Student: The target is a DUF1376 domain-containing protein, possibly just one domain of it: MTYIVTIRSCAVVLKLTYKGGKFQKMEVKKGTLEGEYLKQIGLLIPPLENMIEEWQGSWGDRVTYREEEANPPSLYALFLDEWFAFYHRQFGLSPKFTGADGKALKQIITYLTSNSADEEEALATWQYLLQHWGQLDEFHQRNTDLKYINSQLNKILQNAKRGNSKAKSSVSNDFKRRVFEGLFAE

The starting design is a 64-residue minibinder: MIIDREYVANSKDPKAEARQVLKNVKRMIKELEAAGDKMSLELAKIYRRAYDDLYAAFKAKGYI

Predicted structure:
Amino acid sequence: MTYIVTIRSCAVVLKLTYKGGKFQKMEVKKGTLEGEYLKQIGLLIPPLENMIEEWQGSWGDRVTYREEEANPPSLYALFLDEWFAFYHRQFGLSPKFTGADGKALKQIITYLTSNSADEEEALATWQYLLQHWGQLDEFHQRNTDLKYINSQLNKILQNAKRGNSKAKSSVSNDFKRRVFEGLFAE
Amino acid sequence: MIIDREYVANSKDPKAEARQVLKNVKRMIKELEAAGDKMSLELAKIYRRAYDDLYAAFKAKGYI
């Protein structure tokens, strides 16, 4: 397990790694340890993982210990998983995936992230598009590949909105409003 | 510990904060001693010296 340690007084960020409940490694992620802070840094490092809660309580707001989420899937990995699952549902086989597909997917993610309140909303928009794929105009449906989706993204999202207005949505009205407002706010 | 000295000196109530800091360090020492393994016991000795240094510094400042 890894922990992010933030020292309020000196803008230093550390990363602590524990294996088998025992301290293994410390890294300076941000800032520089100098002077008295360097001499005293070992006092910030509990030797056992189960002591971290006590250290957090004892330091209060002067030093914070935050569990780094154990390898949360990257946003890219989440988008890719949704694409593979969708493609498999549609065609019964896995898509070919090349560097060009990867580049297109990154551009899709960048666009959706730029037009969303956060990464969760961007992912939800991607999921929504794939869920409504069968409601798109047929010429879009015939082009089930990431390069095409990236090149026509605005039109495809607009087409998905039109289909959604015909049917009840399983997505909250507030979420749909924010997504569509972001797409057409120019 | 320099972190604690600056924190206490800059607080609204240095006397109360000094007492809380010493209490917290004593709790950490007890946690290390209760674990009982060689590494934790050695570190507890280091923490006891840090406690004594903090106590002396806070007493010299009049916080305790």

How does it sit on the target?

Tutor: Every structure and binding outcome here is a computed prediction, and none is an experimental measurement. At the binder's N-terminus, Met1 lies against target Gln40, Leu43 and Trp59. In helix 1, Ile2 makes a backbone hydrogen bond to target Gln40, Ile3 meets target Tyr37, and Asp4 forms a salt bridge with target Arg62.

From helix 2, Asn24 hydrogen-bonds to the backbone of target Ser58 and Arg27 pairs with target Glu54, while Met28, Glu31 and Leu32 gather around target Trp55. In helix 3, the binder's own Leu43 touches target Pro47, and binder Tyr47 reaches target Leu43 and Trp55.

Student: What does M28I do, in helix 2?

Tutor: Predicted affinity decreases. Binder Met28 rests on target Trp55 and Ser58, and the isoleucine variant has no reliable placement. A shorter, beta-branched side chain may fit this surface less well than flexible methionine.

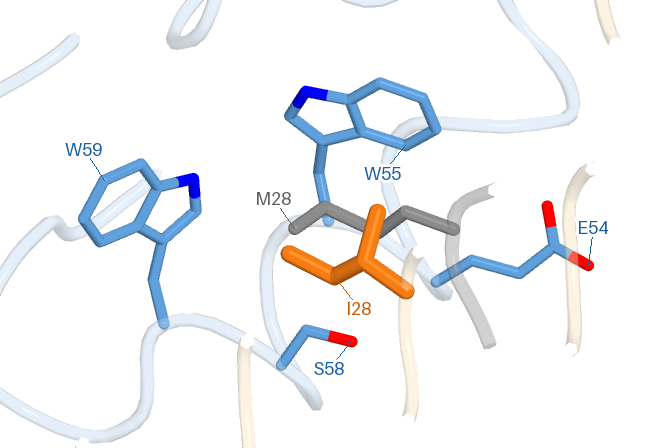
M28I beside target Glu54, Trp55, Ser58 and Trp59, with the old side chain gray, the new one orange and target residues blue. These views use one predicted model apiece and draw its polar contacts as dashes; the text follows the consensus of the predictions, so the two can differ.

Student: And M28D?

Tutor: This variant also comes out behind in the prediction, again without a settled binding mode. Aspartate probably leaves target Trp55 poorly covered and puts a charge where nonpolar contact is preferred. The starting design remains the parent sequence, the one each new edit builds on.

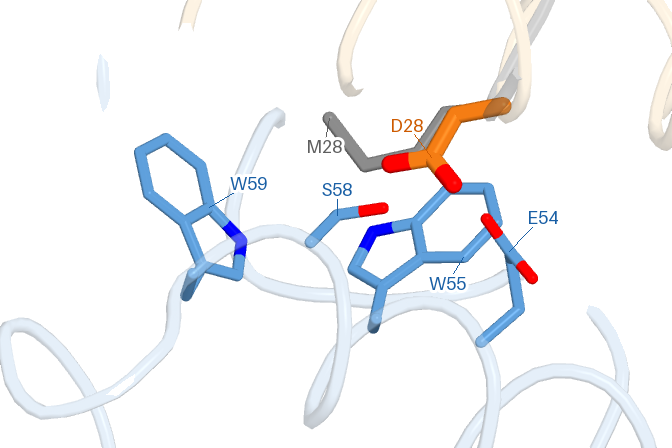
M28D laid onto the earlier design's pose, near target Glu54, Trp55, Ser58 and Trp59.

Student: What about L43F, in the binder's helix 3?

Tutor: It is expected to be a stronger binder. Both leucine and phenylalanine contact target Pro47, but aromatic faces often stack well on proline rings, which could explain the gain. L43F enters the parent sequence.

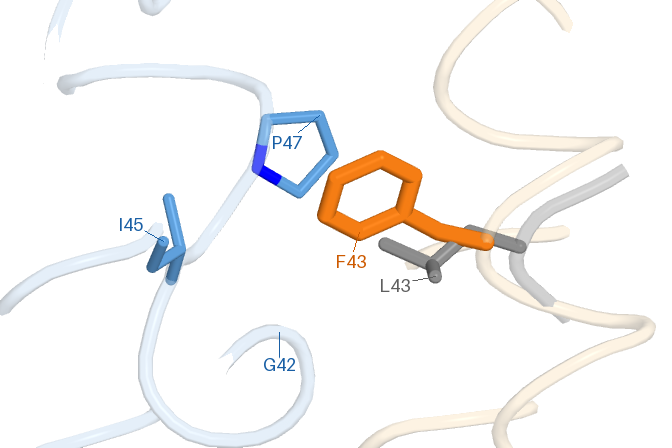
L43F with target Gly42, Ile45 and Pro47.

Student: One turn along that helix, how does Y47H fare?

Tutor: The modelled interaction gets stronger, and the edit is kept. Binder Tyr47 touches target Leu43 and Trp55, hydrogen-bonding to the leucine's backbone and to the tryptophan. Histidine retains only the packing against Leu43, while binder Phe43 gains target Ile45. Perhaps the smaller ring lets the helix settle in a way that outweighs the lost bonds.

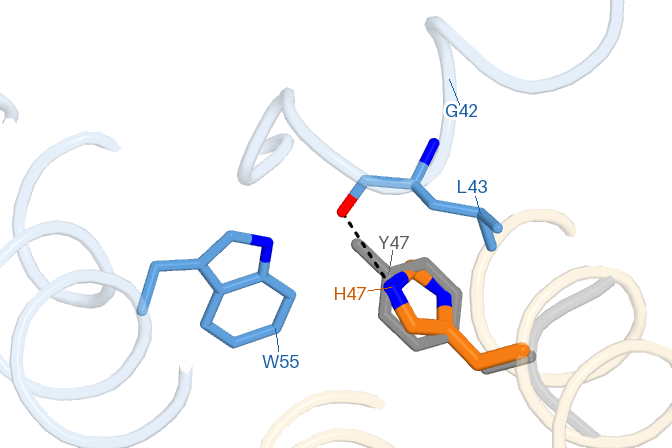
Y47H, with the old binder laid onto the new pose, near target Gly42, Leu43 and Trp55.

Student: What happens with F43Y?

Tutor: Predicted affinity decreases sharply. Binder Phe43 lies against target Ile45 and Pro47, whereas the tyrosine variant cannot be placed with confidence. The only addition is a hydroxyl, which may crowd this nonpolar patch or be buried without a partner. Phe43 stays.

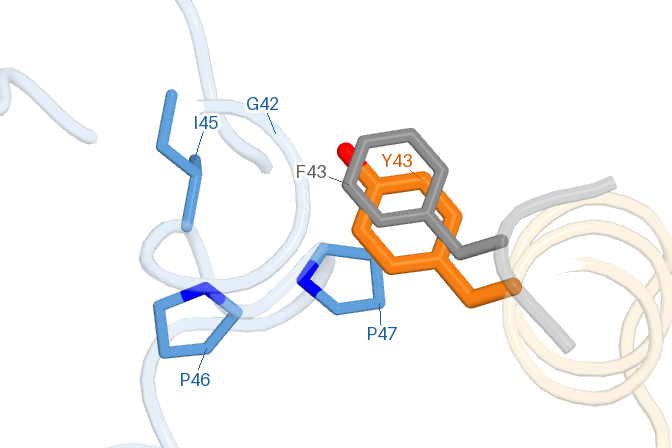
F43Y with target Gly42, Ile45, Pro46 and Pro47.

Student: How about I3V, in helix 1?

Tutor: It comes out far behind in the prediction. In the current parent sequence, Ile3 nestles against target Ile7, Tyr37 and Arg62. Valine, one carbon smaller, only grazes target Ile7 and Ser9, so reach seems to matter. A new contact between binder Glu31 and target Glu54 does not make up the loss.

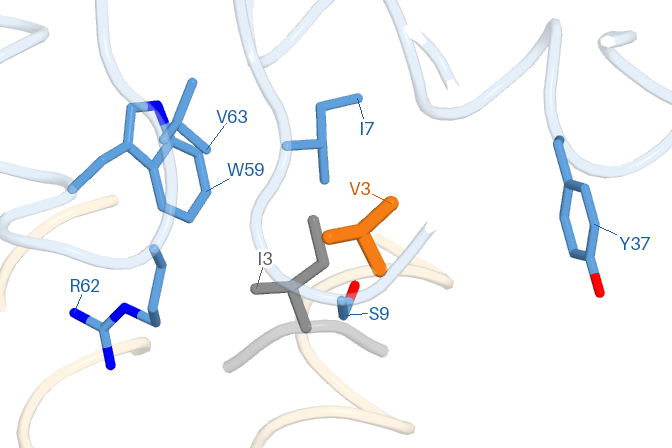
I3V among target Ile7, Ser9, Tyr37, Trp59, Arg62 and Val63.

Student: What does Q20S do, in helix 2?

Tutor: Predicted affinity is about the same. Neither glutamine nor serine keeps a consistent contact with the target, so shortening this polar side chain probably costs the interface little. The parent sequence retains Gln20.

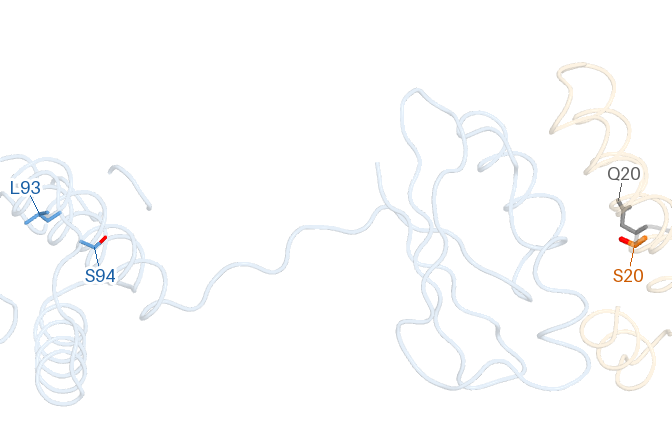
Q20S with target Leu93 and Ser94.

Student: And A50N, in helix 3?

Tutor: It comes out roughly level in the prediction and is not carried forward. Alanine and asparagine both touch target Leu43. Binder Glu31 trades target Trp55 for Glu54, binder Ile3 loses target Arg62, and binder Asp4 loses target Trp59, with no clear net effect.

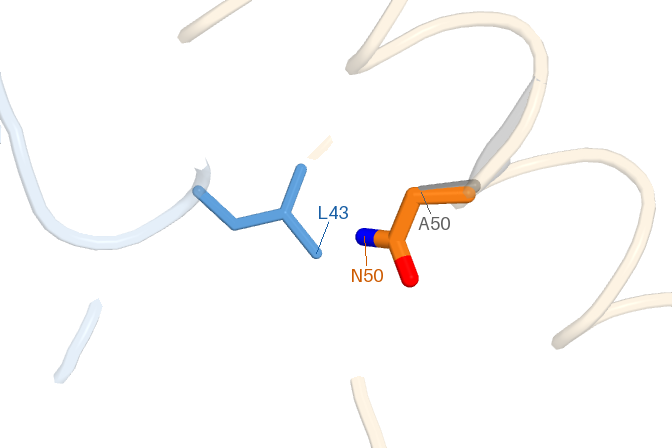
A50N beside target Leu43.

Student: Back in helix 1, what about D4S?

Tutor: This is expected to be a much weaker binder. Binder Asp4 leans on target Trp59 and makes the salt bridge to Arg62. With serine, the binding mode becomes uncertain. A short, neutral side chain cannot replace that charge pair, which likely helps anchor the helix.

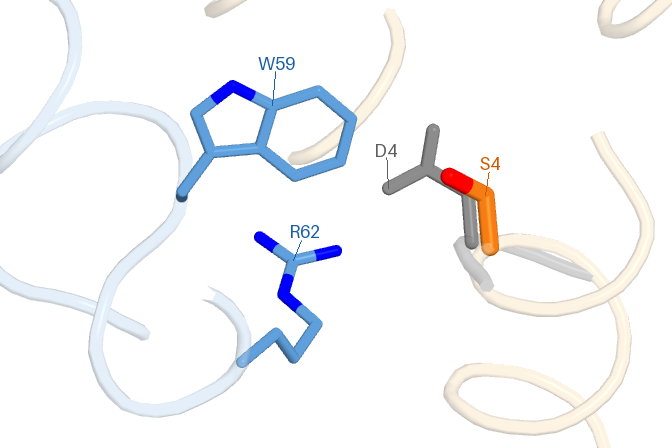
D4S laid onto the earlier design's pose, near target Trp59 and Arg62.

Student: How does I3A compare with the parent sequence?

Tutor: The modelled interaction gets much weaker, and no dependable pose emerges. Alanine's methyl group presumably cannot span the space that binder Ile3 fills among target Ile7, Tyr37 and Arg62. As with valine, the result suggests that this site needs bulk.

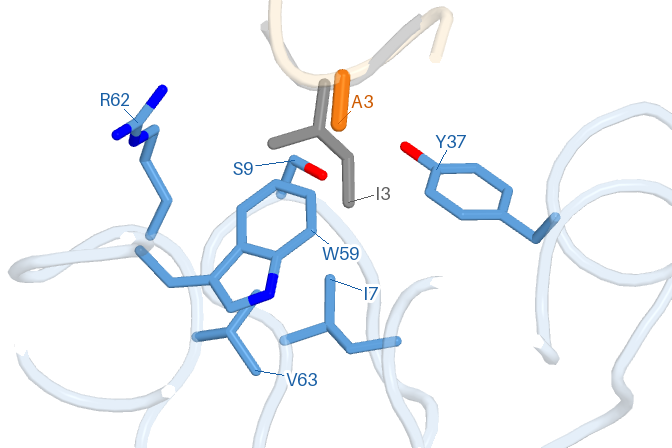
I3A laid onto the earlier design's pose, near target Ile7, Tyr37, Trp59 and Arg62.

Student: What about Q20N?

Tutor: The modelled interaction is essentially unchanged. Asparagine keeps the amide on a shorter chain and, like glutamine, finds no lasting partner on the target. Binder Gln20 stays, though it appears to contribute little.

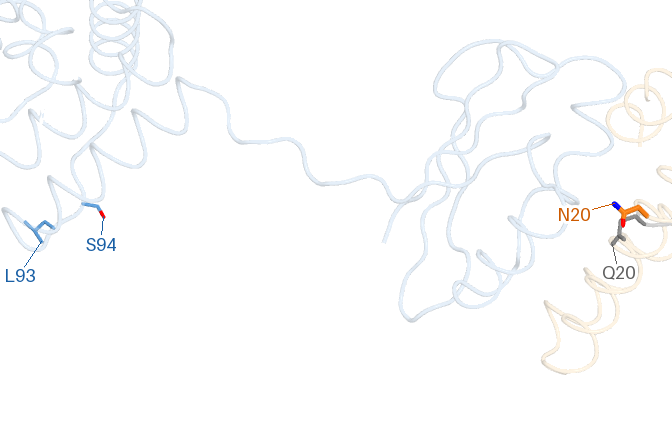
Q20N with target Leu93 and Ser94.

Student: And L32E, toward the end of helix 2?

Tutor: There is a large decrease in predicted affinity. Binder Leu32 sits in a hydrophobic cluster of target Pro47, Met51 and Trp55, and the glutamate variant finds no convincing placement. A carboxylate there would probably have to shed water with no positive charge to compensate.

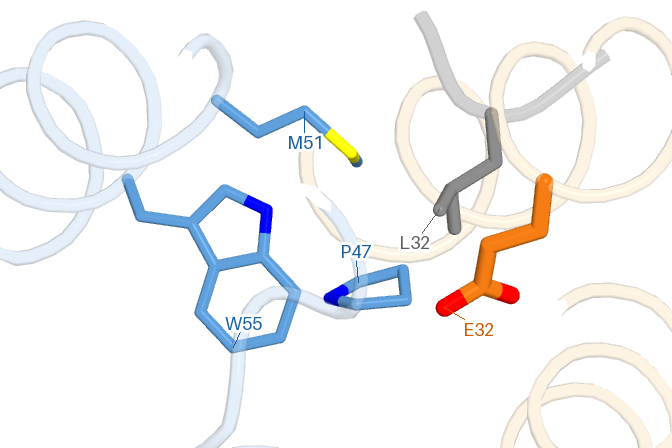
L32E with target Pro47, Met51 and Trp55.

Student: What does I46L do, in helix 3?

Tutor: It comes out ahead in the prediction and joins the parent sequence. Binder Ile46 touches target Leu43, and leucine keeps that contact while adding target Gly42. Moving the branch farther from the backbone may let it lie closer to the glycine. Leucine also generally favors helices more than isoleucine does.

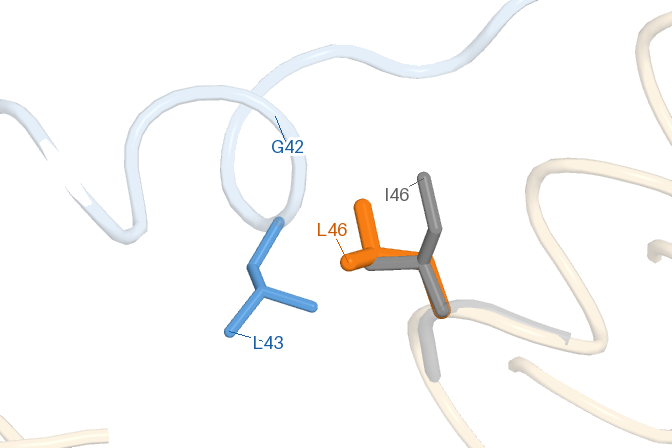
I46L beside target Gly42 and Leu43.

Student: Next door, how does H47M fare?

Tutor: The variant is expected to be a far weaker binder. In this parent sequence, His47 contacts both target Leu43 and Trp55. Methionine touches only Leu43, and binder Ala50 loses that same target residue, although binder Ile3 picks up target Leu44. Since histidine also outranks tyrosine, a compact polar ring may be what suits this spot. His47 stays.

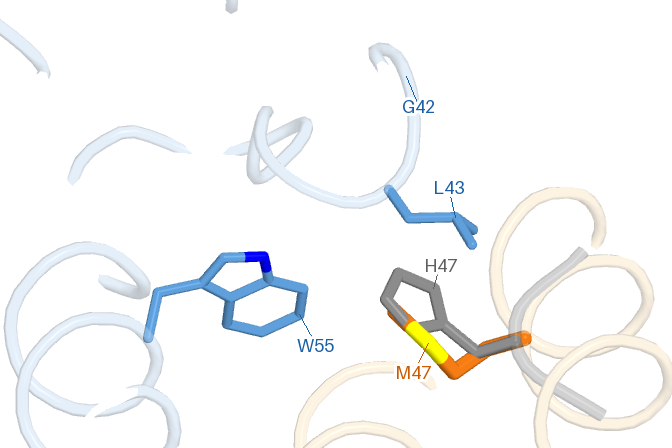
H47M with target Gly42, Leu43 and Trp55.

Student: What does M28I do on the present parent sequence?

Tutor: Again the modelled interaction gets weaker. This time there is a pose to inspect: isoleucine keeps methionine's contacts with target Trp55 and Ser58 and adds Glu54, and binder Ile3 gains target Trp59. However, binder Arg27 loses a hydrogen bond to target Ser58. The branched side chain may disturb the local fit despite touching more of the target, and Met28 is retained.

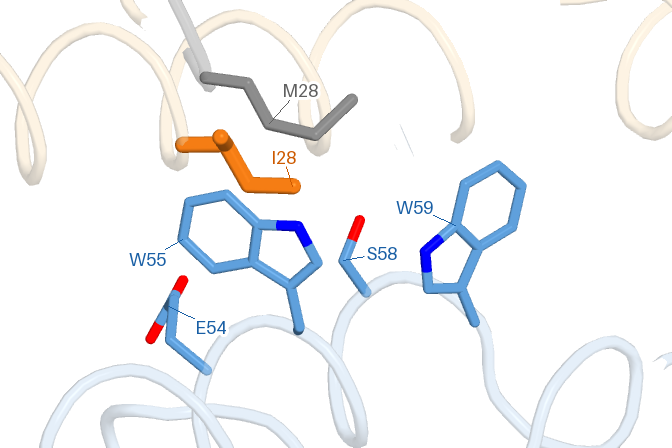
M28I with target Glu54, Trp55, Ser58 and Trp59.

Student: And A50N on this parent sequence?

Tutor: Predicted affinity increases, so the edit is now carried forward. Asparagine touches target Leu43 just as alanine does, while binder Ile3 gains target Trp59 and loses Ile7 and Arg62. These contacts do not clearly explain the gain. The earlier, neutral A50N variant lacks I46L, one helical turn away, so the effect may depend on that neighbor.

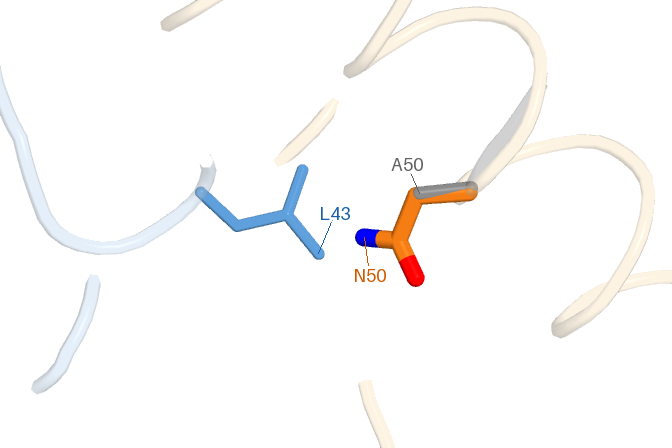
A50N beside target Leu43.

Student: What about D37H, in the binder's loop between helices 2 and 3?

Tutor: It comes out behind in the prediction. Binder Asp37 only brushes target Leu48, whereas histidine rests against it, and binder Ile3 regains target Ile7. The added contacts do not account for the decline. Aspartate might support the loop's shape better, and it stays.

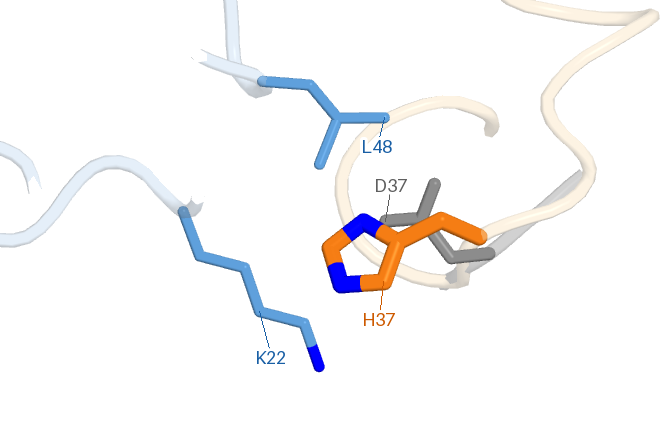
D37H with target Lys22 and Leu48.

Student: How does I2K fare, at the start of helix 1?

Tutor: Predicted affinity decreases greatly. Binder Ile2 lies against target Glu36 and Tyr37 and makes the backbone hydrogen bond to Gln40. Lysine still touches Glu36 but loses Tyr37, and the backbone bond switches to Glu36, which also gains a salt bridge from binder Arg5. The positive charge may draw this end of the helix away from a better seat.

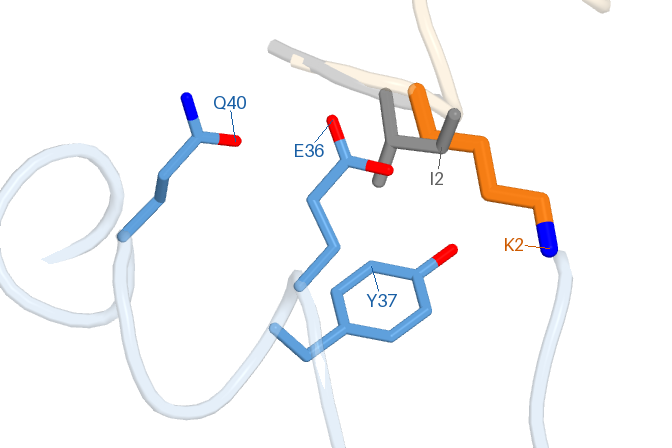
I2K with target Glu36, Tyr37 and Gln40.

Student: Which design ranks highest overall?

Tutor: The one carrying L43F, I46L, Y47H and A50N: MIIDREYVANSKDPKAEARQVLKNVKRMIKELEAAGDKMSLEFAKLHRRNYDDLYAAFKAKGYI

It is expected to be a much stronger binder than the starting design, and its interface is predicted with confidence.

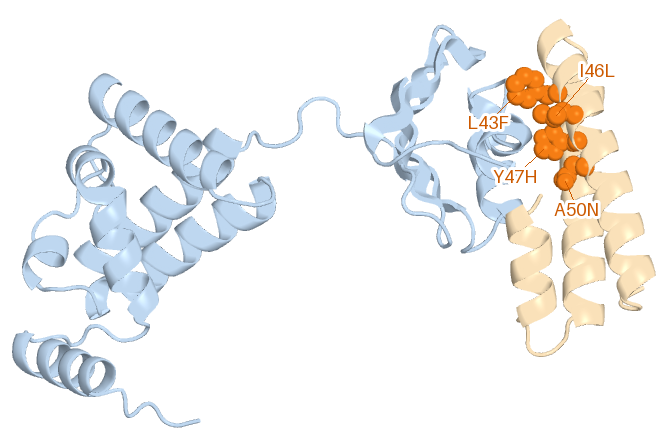
The final complex, with the target pale blue, the binder pale orange and the side chains that differ from the start as orange spheres.

Student: So what does this target want from a binder?

Tutor: In helix 1, the predictions favor sizeable hydrophobic side chains, Ile2 and Ile3, against target Tyr37, followed by acidic Asp4 to pair with target Arg62. In helix 2 they favor flexible Met28 over target Trp55 and nonpolar Leu32 in the patch that this tryptophan forms with Pro47 and Met51. Binder Met1, Asn24 and Arg27 also make contacts, but no variant tests them.

In helix 3, they favor Phe43 on target Ile45 and Pro47, with binder Leu46, His47 and Asn50 around target Leu43. The benefit of Asn50 appears only with Leu46 present. Binder position 20 tolerates both polar replacements tried.

On the binder, the predictions argue against shrinking Ile3, removing Asp4's charge, or placing lysine at position 2 or acids at 28 and 32. They also disfavor Ile28, His37, Tyr43 and Met47. Shape and chemical match appear to count for more than simply touching more target residues.